# Interface mutations in a nanobody designed against a Vibrio DUF2850 domain

A surface that mixes hydrophobic and polar groups asks a binder to cover the first without depriving the second of hydrogen bonds. The site on this DUF2850 domain-containing protein from Vibrio posed that problem, with strands bearing valine, isoleucine, threonine and glutamate, polar loops alongside, and a pair of methionines ending the chain. All structures and binding effects described here were computed, and none was tested experimentally.

Target sequence: MVHKSSALRSSRSRFLFVIPLAIVCVFGYFHQQSVDPRKVYGVWVEVDAPPYQSDTLELSSSGVVINNRLVSTSFEFDGKQVTIITGEGATVYVVTGPFDSPRLKRIVPVSPIKQFAKIMM

Starting nanobody (VHH): QVQLVETGGGSVQAGDSLTLSCAASERGVFDRAMGWYRQVPGKEREPVAALFVILGSTNYADSVEGRFTISRDNAKNTMYLRMSSLKPEDTAVYYCAAAAKTSDGYYPAYWGQGTQVTVSS

Predicted complex (target, then binder):
């Protein structure tokens, strides 16, 4: 009993360490994938504005371009929100909508309302 | 009606190089954003490489970084994907895509029909 119980506990202890470690590794992998800024790279065009007055927002590894002008060399992405810091302050967008038609909806500043649709390429 | 046509696909051996071309039927198509995508049957189409003209920014999937190079020749109205050190897992249908603002302010996206690349071990 004692030897068998000790052996089973030792085998279960190694198994218990391997299973939690594998779970941590799987969560770490999916977390890394979920906050990958490449998910939001692309060209985004303002919705609900006339074509000549619609802004364009380009997100890439080199930074943020608005209307063909570099406004920041980086942005932050936390899996839900895009944060752009400029000399004028922070602008924050939440990613919304379905995967095949995503939107960036500005939440900082809240007003005026501003929203972009991704050019799906 | 803008058309993108991929050429240069084919069958090669592991370790070989191959260059794909994507010709546009009109000027201006490769003025802003363009990219290459690939799809293996039964899997989602995945991004491979992207080029953003304003900043000269390029992005690559982790699986191809250091091996693939996206470029364009605006005078020839053509985008390229140079693929080196090809592996069997690079076997897929490759698609080109582009987006650029039209003179009337719209920002359409264009897609090619795809070209097969097969890499044998």
């Amino acid at each position: 009993m004692v030897h068998k119980s000790s052996a089973l506990r030792s085998s279960r202890s190694r198994f218990l360490f391997v299973i939690p470690l594998a779970i941590v590794c799987v969560f770490g992998y999916f977390h890394q994938q979920s906050v990958d800024p490449r998910k939001v790279y692309g060209v985004w065009v303002e919705v609900d504005a006339p074509p000549y007055q619609s802004d364009t927002l380009e997100l890439s590894s080199s930074g943020v371009v608005i209307n063909n002008r570099l406004v920041s060399t980086s942005f932050e992405f936390d899996g839900k929100q895009v944060t752009i810091i400029t000399g004028e302050g922070a602008t924050v967008y939440v990613v919304t909508g379905p995967f095949d038609s995503p939107r960036l909806k500005r939440i900082v500043p809240v007003s005026p309302i501003k929203q972009f649709a991704k050019i799906m390429m | 009606q803008v058309q993108l046509v991929e050429t240069g696909g084919g069958s090669v051996q592991a370790g070989d190089s191959l260059t794909l071309s994507c010709a546009a039927s009109e000027r201006g198509v490769f003025d802003r954003a363009m990219g290459w995508y690939r799809q293996v049957p039964g899997k989602e189409r995945e991004p491979v490489a992207a080029l953003f003209v304003i900043l000269g920014s390029t992005n690559y999937a982790d699986s191809v970084e250091g091996r693939f190079t996206i470029s364009r020749d605006n005078a020839k109205n053509t985008m390229y994907l140079r693929m080196s050190s090809l592996k069997p897992e690079d076997t897929a249908v490759y698609y080109c895509a582009a987006a650029a603002k039209t003179s009337d302010g719209y920002y359409p996206a264009y897609w090619g029909q795809g070209t097969q690349v097969t890499v044998s071990s």

Residues were numbered sequentially along each chain, without an antibody numbering scheme. In the starting model, the binder's CDR2 lay against target E58, S60 and V65, while CDR3 reached target P51, Y52 and the patch around V43. Framework and CDR residues surrounded target M121. Each candidate was built on, and compared with, the best design so far, termed the reference.

## Y106->R + P108->S

In CDR3, Y106 had packed against target P51, and P108 had only grazed target I119. Binding was examined for Y106->R + P108->S, and the predicted result was a gain over the starting design. Both mutations were carried forward.

The pose shifted. R106 lay along target V45 and S54 and hydrogen-bonded to the backbone of target E46 and A49, while S108 remained peripheral. Binder R32 and D104 gained hydrogen bonds, and S57 and Y60 lost some. Arginine's reach and ability to donate to carbonyls plausibly suited this loop, although its contribution could not be separated from that of S108.

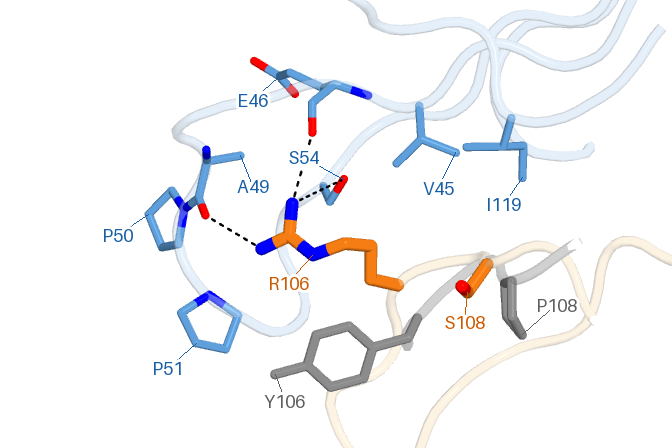
Y106->R + P108->S near target V45, E46, A49, P51, S54 and I119, with old side chains in gray, new ones in orange and target residues in blue. Here and below, any dashes link polar atoms that lie close in one sampled model; some don't hold up in repeat predictions, and the text doesn't count them.

## N59->W

N59 in CDR2 had formed a hydrogen bond with target S61. Grafting N59->W onto the reference improved its predicted grip, and this candidate became the reference.

W59 packed against target Y41 and M121, and binder F52 also gained contact with that methionine. The broad indole ring probably buried enough aromatic and methionine surface to outweigh an exposed hydrogen bond.

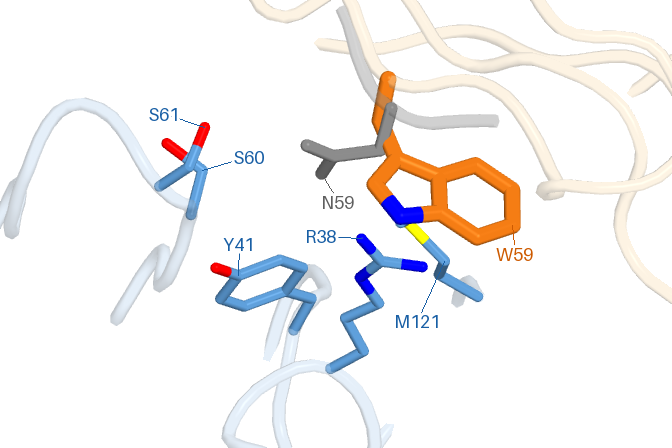
N59->W with target R38, Y41, S60, S61 and M121.

## L55->Y + W59->L

Both positions lay in CDR2, where L55 had rested on target S62, G63 and V65, and W59 on target Y41 and M121. With L55->Y + W59->L, predicted binding worsened greatly, and the reference was kept.

The complex could not be modeled reliably, so no new contacts were assigned. Tyrosine may have been too bulky at 55, leucine may have covered too little at 59, or both.

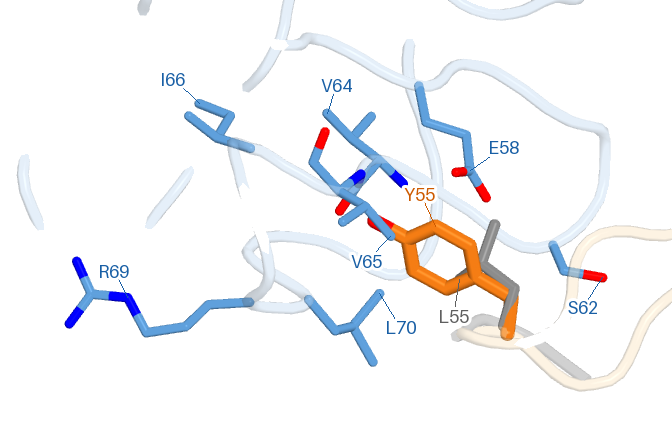
L55->Y, laid onto the reference pose, with target E58, S62, V65, R69 and L70.

## G35->M

G35, at the end of CDR1, had made only marginal contact with target M120. G35->M rendered the binder less sticky toward the target in the prediction and was not adopted.

M35 packed against target M120 and M121, but binder F52 lost its contact with target G42. The added side chain may have crowded the space around the target's terminus, so that new hydrophobic contact came at the expense of the surrounding fit.

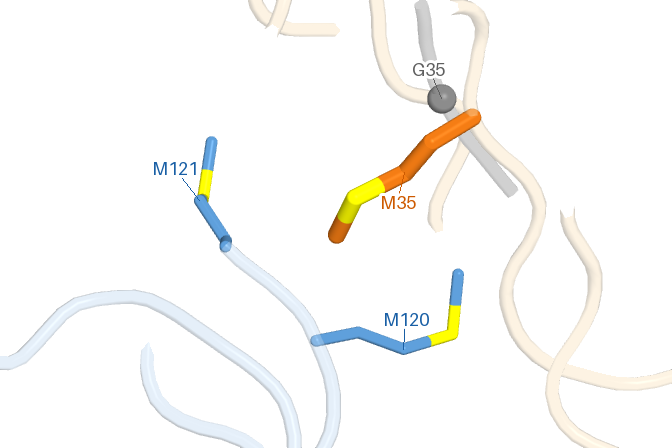
G35->M with target M120 and M121.

## W59->N + D104->S

W59 had covered target Y41 and M121, and D104 in CDR3 had shared a main-chain hydrogen bond with target Y52. For W59->N + D104->S, the computed result was a loss relative to the reference, which was retained.

N59 regained its bond to target S61, S104 lay against target P51, and binder R106 added contacts. However, the bonds from binder residues 103 and 104 to target Y52 disappeared, as did F52 packing on target G42 and M121. Removing tryptophan probably contributed, given the effect of N59->W alone, but the share due to S104 was unresolved.

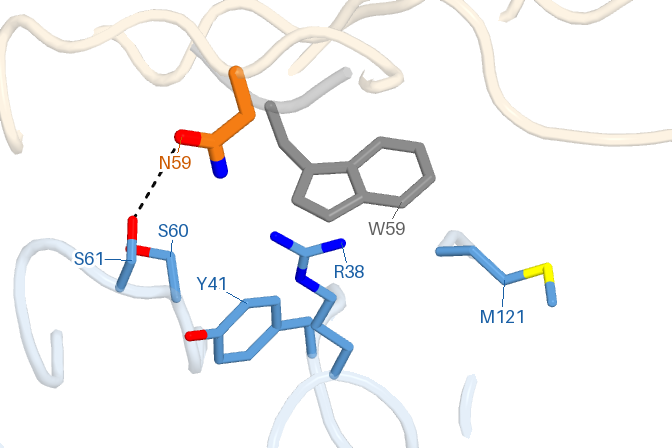
W59->N with target R38, Y41, S60, S61 and M121.

## A98->L

A98 in CDR3 had scarcely reached target M120. Introducing A98->L loosened the predicted grip, and alanine was kept.

L98 came no more firmly into contact. Binder R32 lost its salt bridge to target E58 and its hydrogen bond to the target N67 backbone, although R32 and R106 gained some packing. The larger side chain may have disturbed the neighboring loops without adding useful surface.

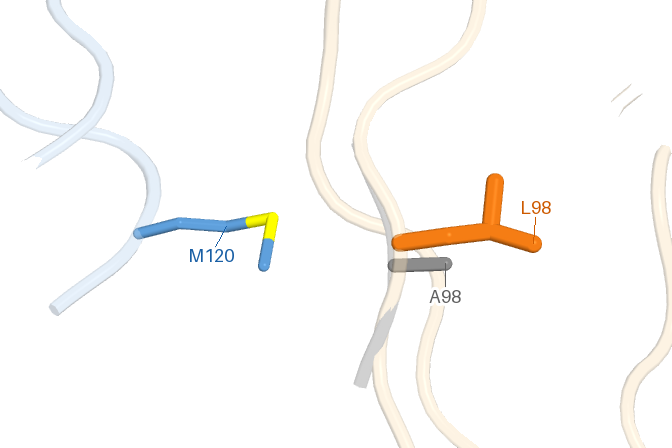
A98->L with target M120.

## M34->F + F52->L

M34 in CDR1 had brushed target M120, whereas F52 in CDR2 had packed across target G42, E58, S60 and M121. With M34->F + F52->L, modeled binding worsened, and neither mutation was kept.

F34 stayed marginal, and L52 made only glancing contacts with target V43 and E58 through S60. A flat ring can lie closely over a glycine in a strand, which branched leucine may have been unable to do. An effect of F34 on the binder's core could not be excluded.

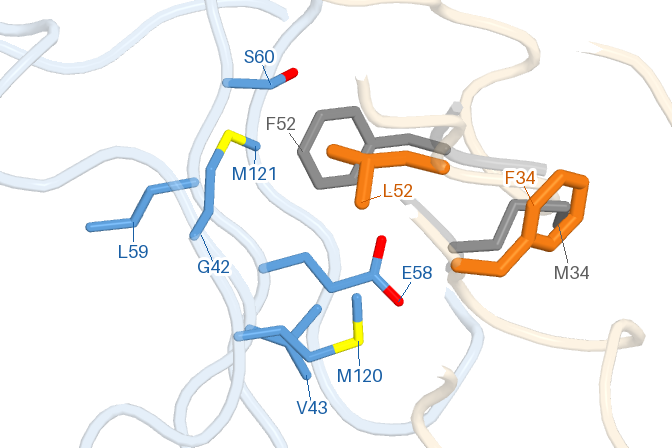
M34->F + F52->L with target G42, V43, E58, S60, M120 and M121.

## M34->V + L55->A

M34 had lain at the fringe of target M120, and L55 against target S62, G63 and V65. M34->V + L55->A was predicted to make the binder stickier toward the target, and the pair entered the reference.

Neither new residue made substantial contact. Instead, binder S57 gained a hydrogen bond to target S60, and A99 packed on target V43. Smaller side chains may have let the binder settle closer, but the responsible mutation was not identified.

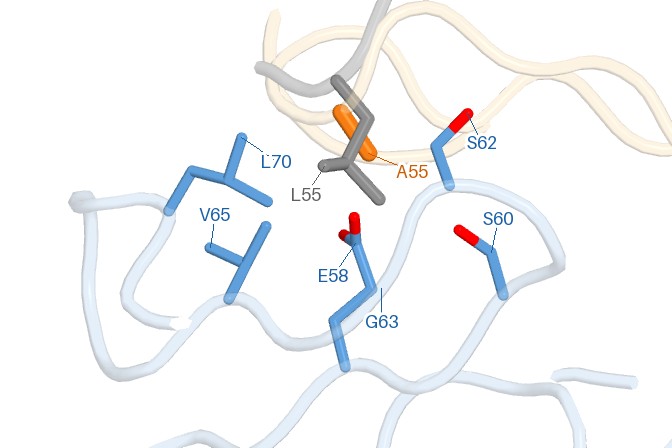
L55->A with target E58, S60, S62, G63, V65 and L70.

## R32->Y

R32 in CDR1 had formed a salt bridge with target E58 and hydrogen bonds with target T56 and the N67 backbone. The R32->Y candidate showed predicted parity with the reference, which stayed in place.

Y32 packed against target V43, T56, E58 and N68, while binder R106 added contacts with target V45, E46 and S54. These gains apparently offset the lost polar interactions, suggesting that the salt bridge was replaceable.

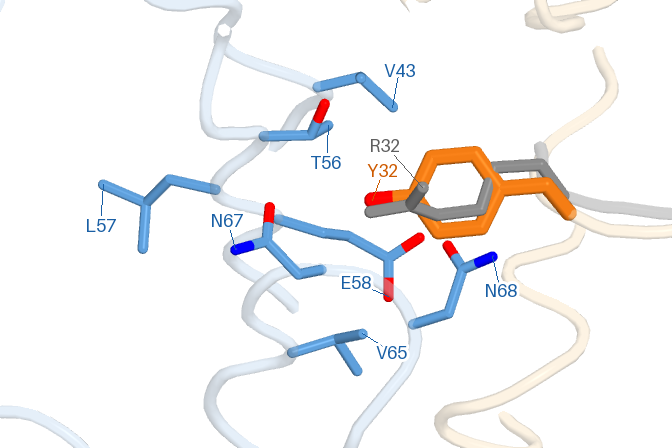
R32->Y with target V43, T56, E58, N67 and N68.

## R32->K + G105->K

R32 had engaged target T56, E58 and N67, while G105 in CDR3 had no persistent target contact. Grafting R32->K + G105->K onto the reference sharply loosened its predicted grip, and the candidate was set aside.

No dependable pose emerged to explain the loss. Lysine preserved the charge at 32, whereas replacing glycine might have restricted a backbone conformation that CDR3 needed.

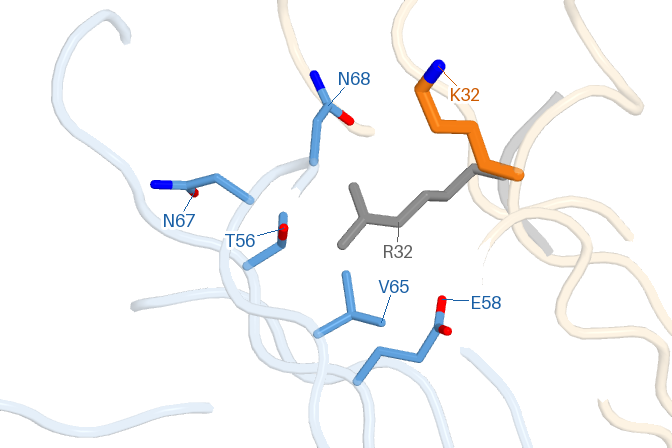
R32->K, laid onto the reference pose, with target T56, E58, V65, N67 and N68.

## R32->K + A109->K

Here the same change to R32, the partner of target E58, was combined with one at A109 in CDR3, which had packed on target I119. With R32->K + A109->K, predicted binding held roughly level, and the reference was unchanged.

K32 kept the salt bridge and hydrogen-bonded to target T56 and N68. K109 lay along target I119 and M120 and bonded to the I119 backbone. Lysine therefore seemed acceptable at 32, pointing to G105->K in the preceding loss, although compensation by K109 remained possible.

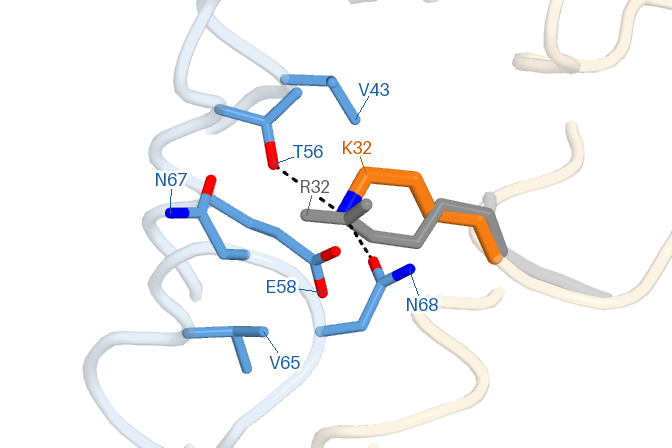
R32->K with target V43, T56, E58, N67 and N68.

## R32->W + S57->Y

R32 had made its polar contacts around target E58, and S57 in CDR2 had hydrogen-bonded to target S60. R32->W + S57->Y rendered the modeled binder far less sticky and was not carried forward.

W32 packed on target V43, T56 and I119, and Y57 on target Y41, S60 and S61. The polar bonds at both positions were lost, along with binder R106 packing on target S54. Since tyrosine had been tolerated at 32, the cause may have been tryptophan's greater bulk, the ring at 57, or their combination.

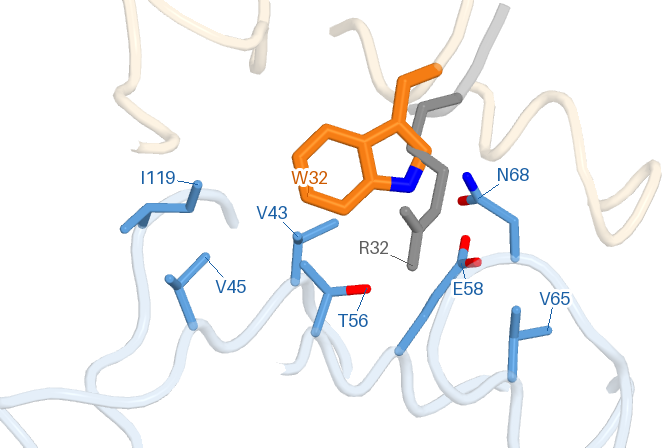
R32->W with target V43, T56, E58, N68 and I119.

## Y107->S

Y107 in CDR3 had packed against target T56. For Y107->S, the computed result was approximate parity, and tyrosine remained in the reference.

S107 still contacted target T56 and added a hydrogen bond to it. Binder Y37 and R106 gained packing, while F52 lost contact with target E58. A small hydroxyl apparently served about as well as a ring beside this threonine.

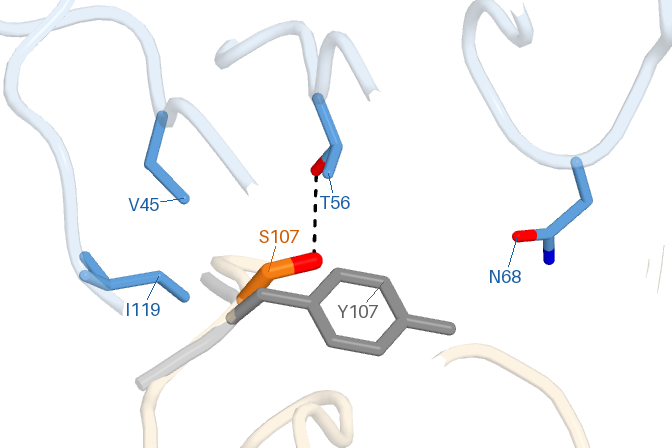
Y107->S with target V45, T56, N68 and I119.

## G35->W + R106->N

G35 had been in faint contact with target M120, and R106 had bonded to the target A49 backbone and packed on target S54. Introducing G35->W + R106->N greatly weakened the predicted grip, so the reference stood.

The model gave no trustworthy arrangement of the complex. Crowding by tryptophan would be consistent with G35->M, and asparagine may also have been too short to reach the target loop.

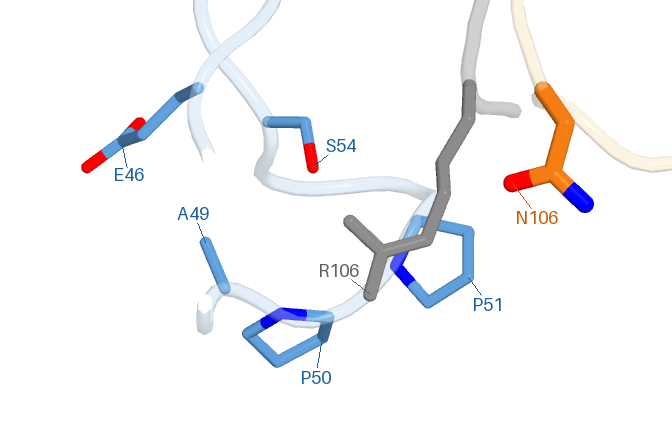
R106->N with target E46, A49, P50, P51 and S54.

## G35->L + A55->G

G35 had skirted target M120, and A55 had lightly touched the region around target S62 and V65. With G35->L + A55->G, predicted binding fell steeply, and neither mutation was adopted.

L35 and binder A109 packed on target M120, and the G55 backbone hydrogen-bonded to target S62, while binder R106 lost packing on target S54. These contacts did not explain so large a loss. Bulk at 35 was again a plausible cause, perhaps compounded by a more flexible CDR2.

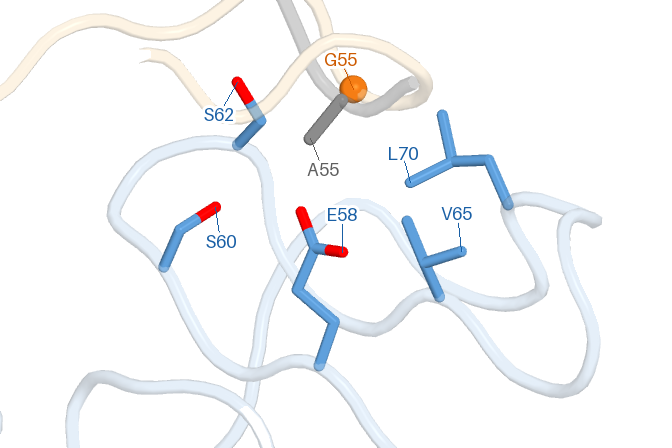
A55->G with target E58, S60, S62, V65 and L70.

## Overall best design and the preferences of the site

The best design carried M34->V + L55->A + N59->W + Y106->R + P108->S. It had a confidently modeled interface and was predicted to bind far better than the starting nanobody.

Final sequence: QVQLVETGGGSVQAGDSLTLSCAASERGVFDRAVGWYRQVPGKEREPVAALFVIAGSTWYADSVEGRFTISRDNAKNTMYLRMSSLKPEDTAVYYCAAAAKTSDGRYSAYWGQGTQVTVSS

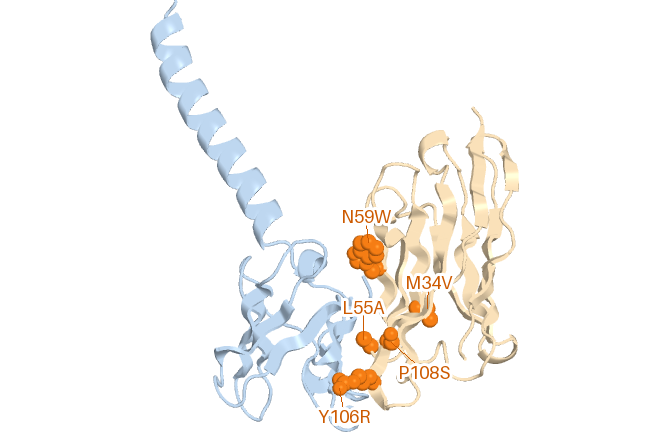
The final complex, with the target in pale blue, the binder in pale orange and side chains that differ from the start as orange spheres.

The predictions favored broad aromatic side chains in CDR2, with W59 over target R38, Y41 and M121, the only gain traced to a single mutation, and F52 across target G42, E58, S60 and M121. Around these, binder R32 and D62 paired with target E58 and R38, Y37 and S57 hydrogen-bonded to the target M121 backbone and S60, and I54 covered target V65 and N68. A long hydrogen-bond donor at 106 appeared to suit the loop at target A49. Position 32 accommodated arginine, tyrosine or, alongside K109, lysine, and position 107 accepted tyrosine or serine.

Elsewhere the predictions favored small residues, namely glycine at 35, alanine at 98 and, as a pair, valine at 34 with alanine at 55. They argued against added bulk at 35 or 98 and against giving up the ring at 59. On the less certain evidence of paired mutations, they also disfavored leucine at 52, tyrosine or glycine at 55, lysine at 105, and tryptophan at 32 together with tyrosine at 57.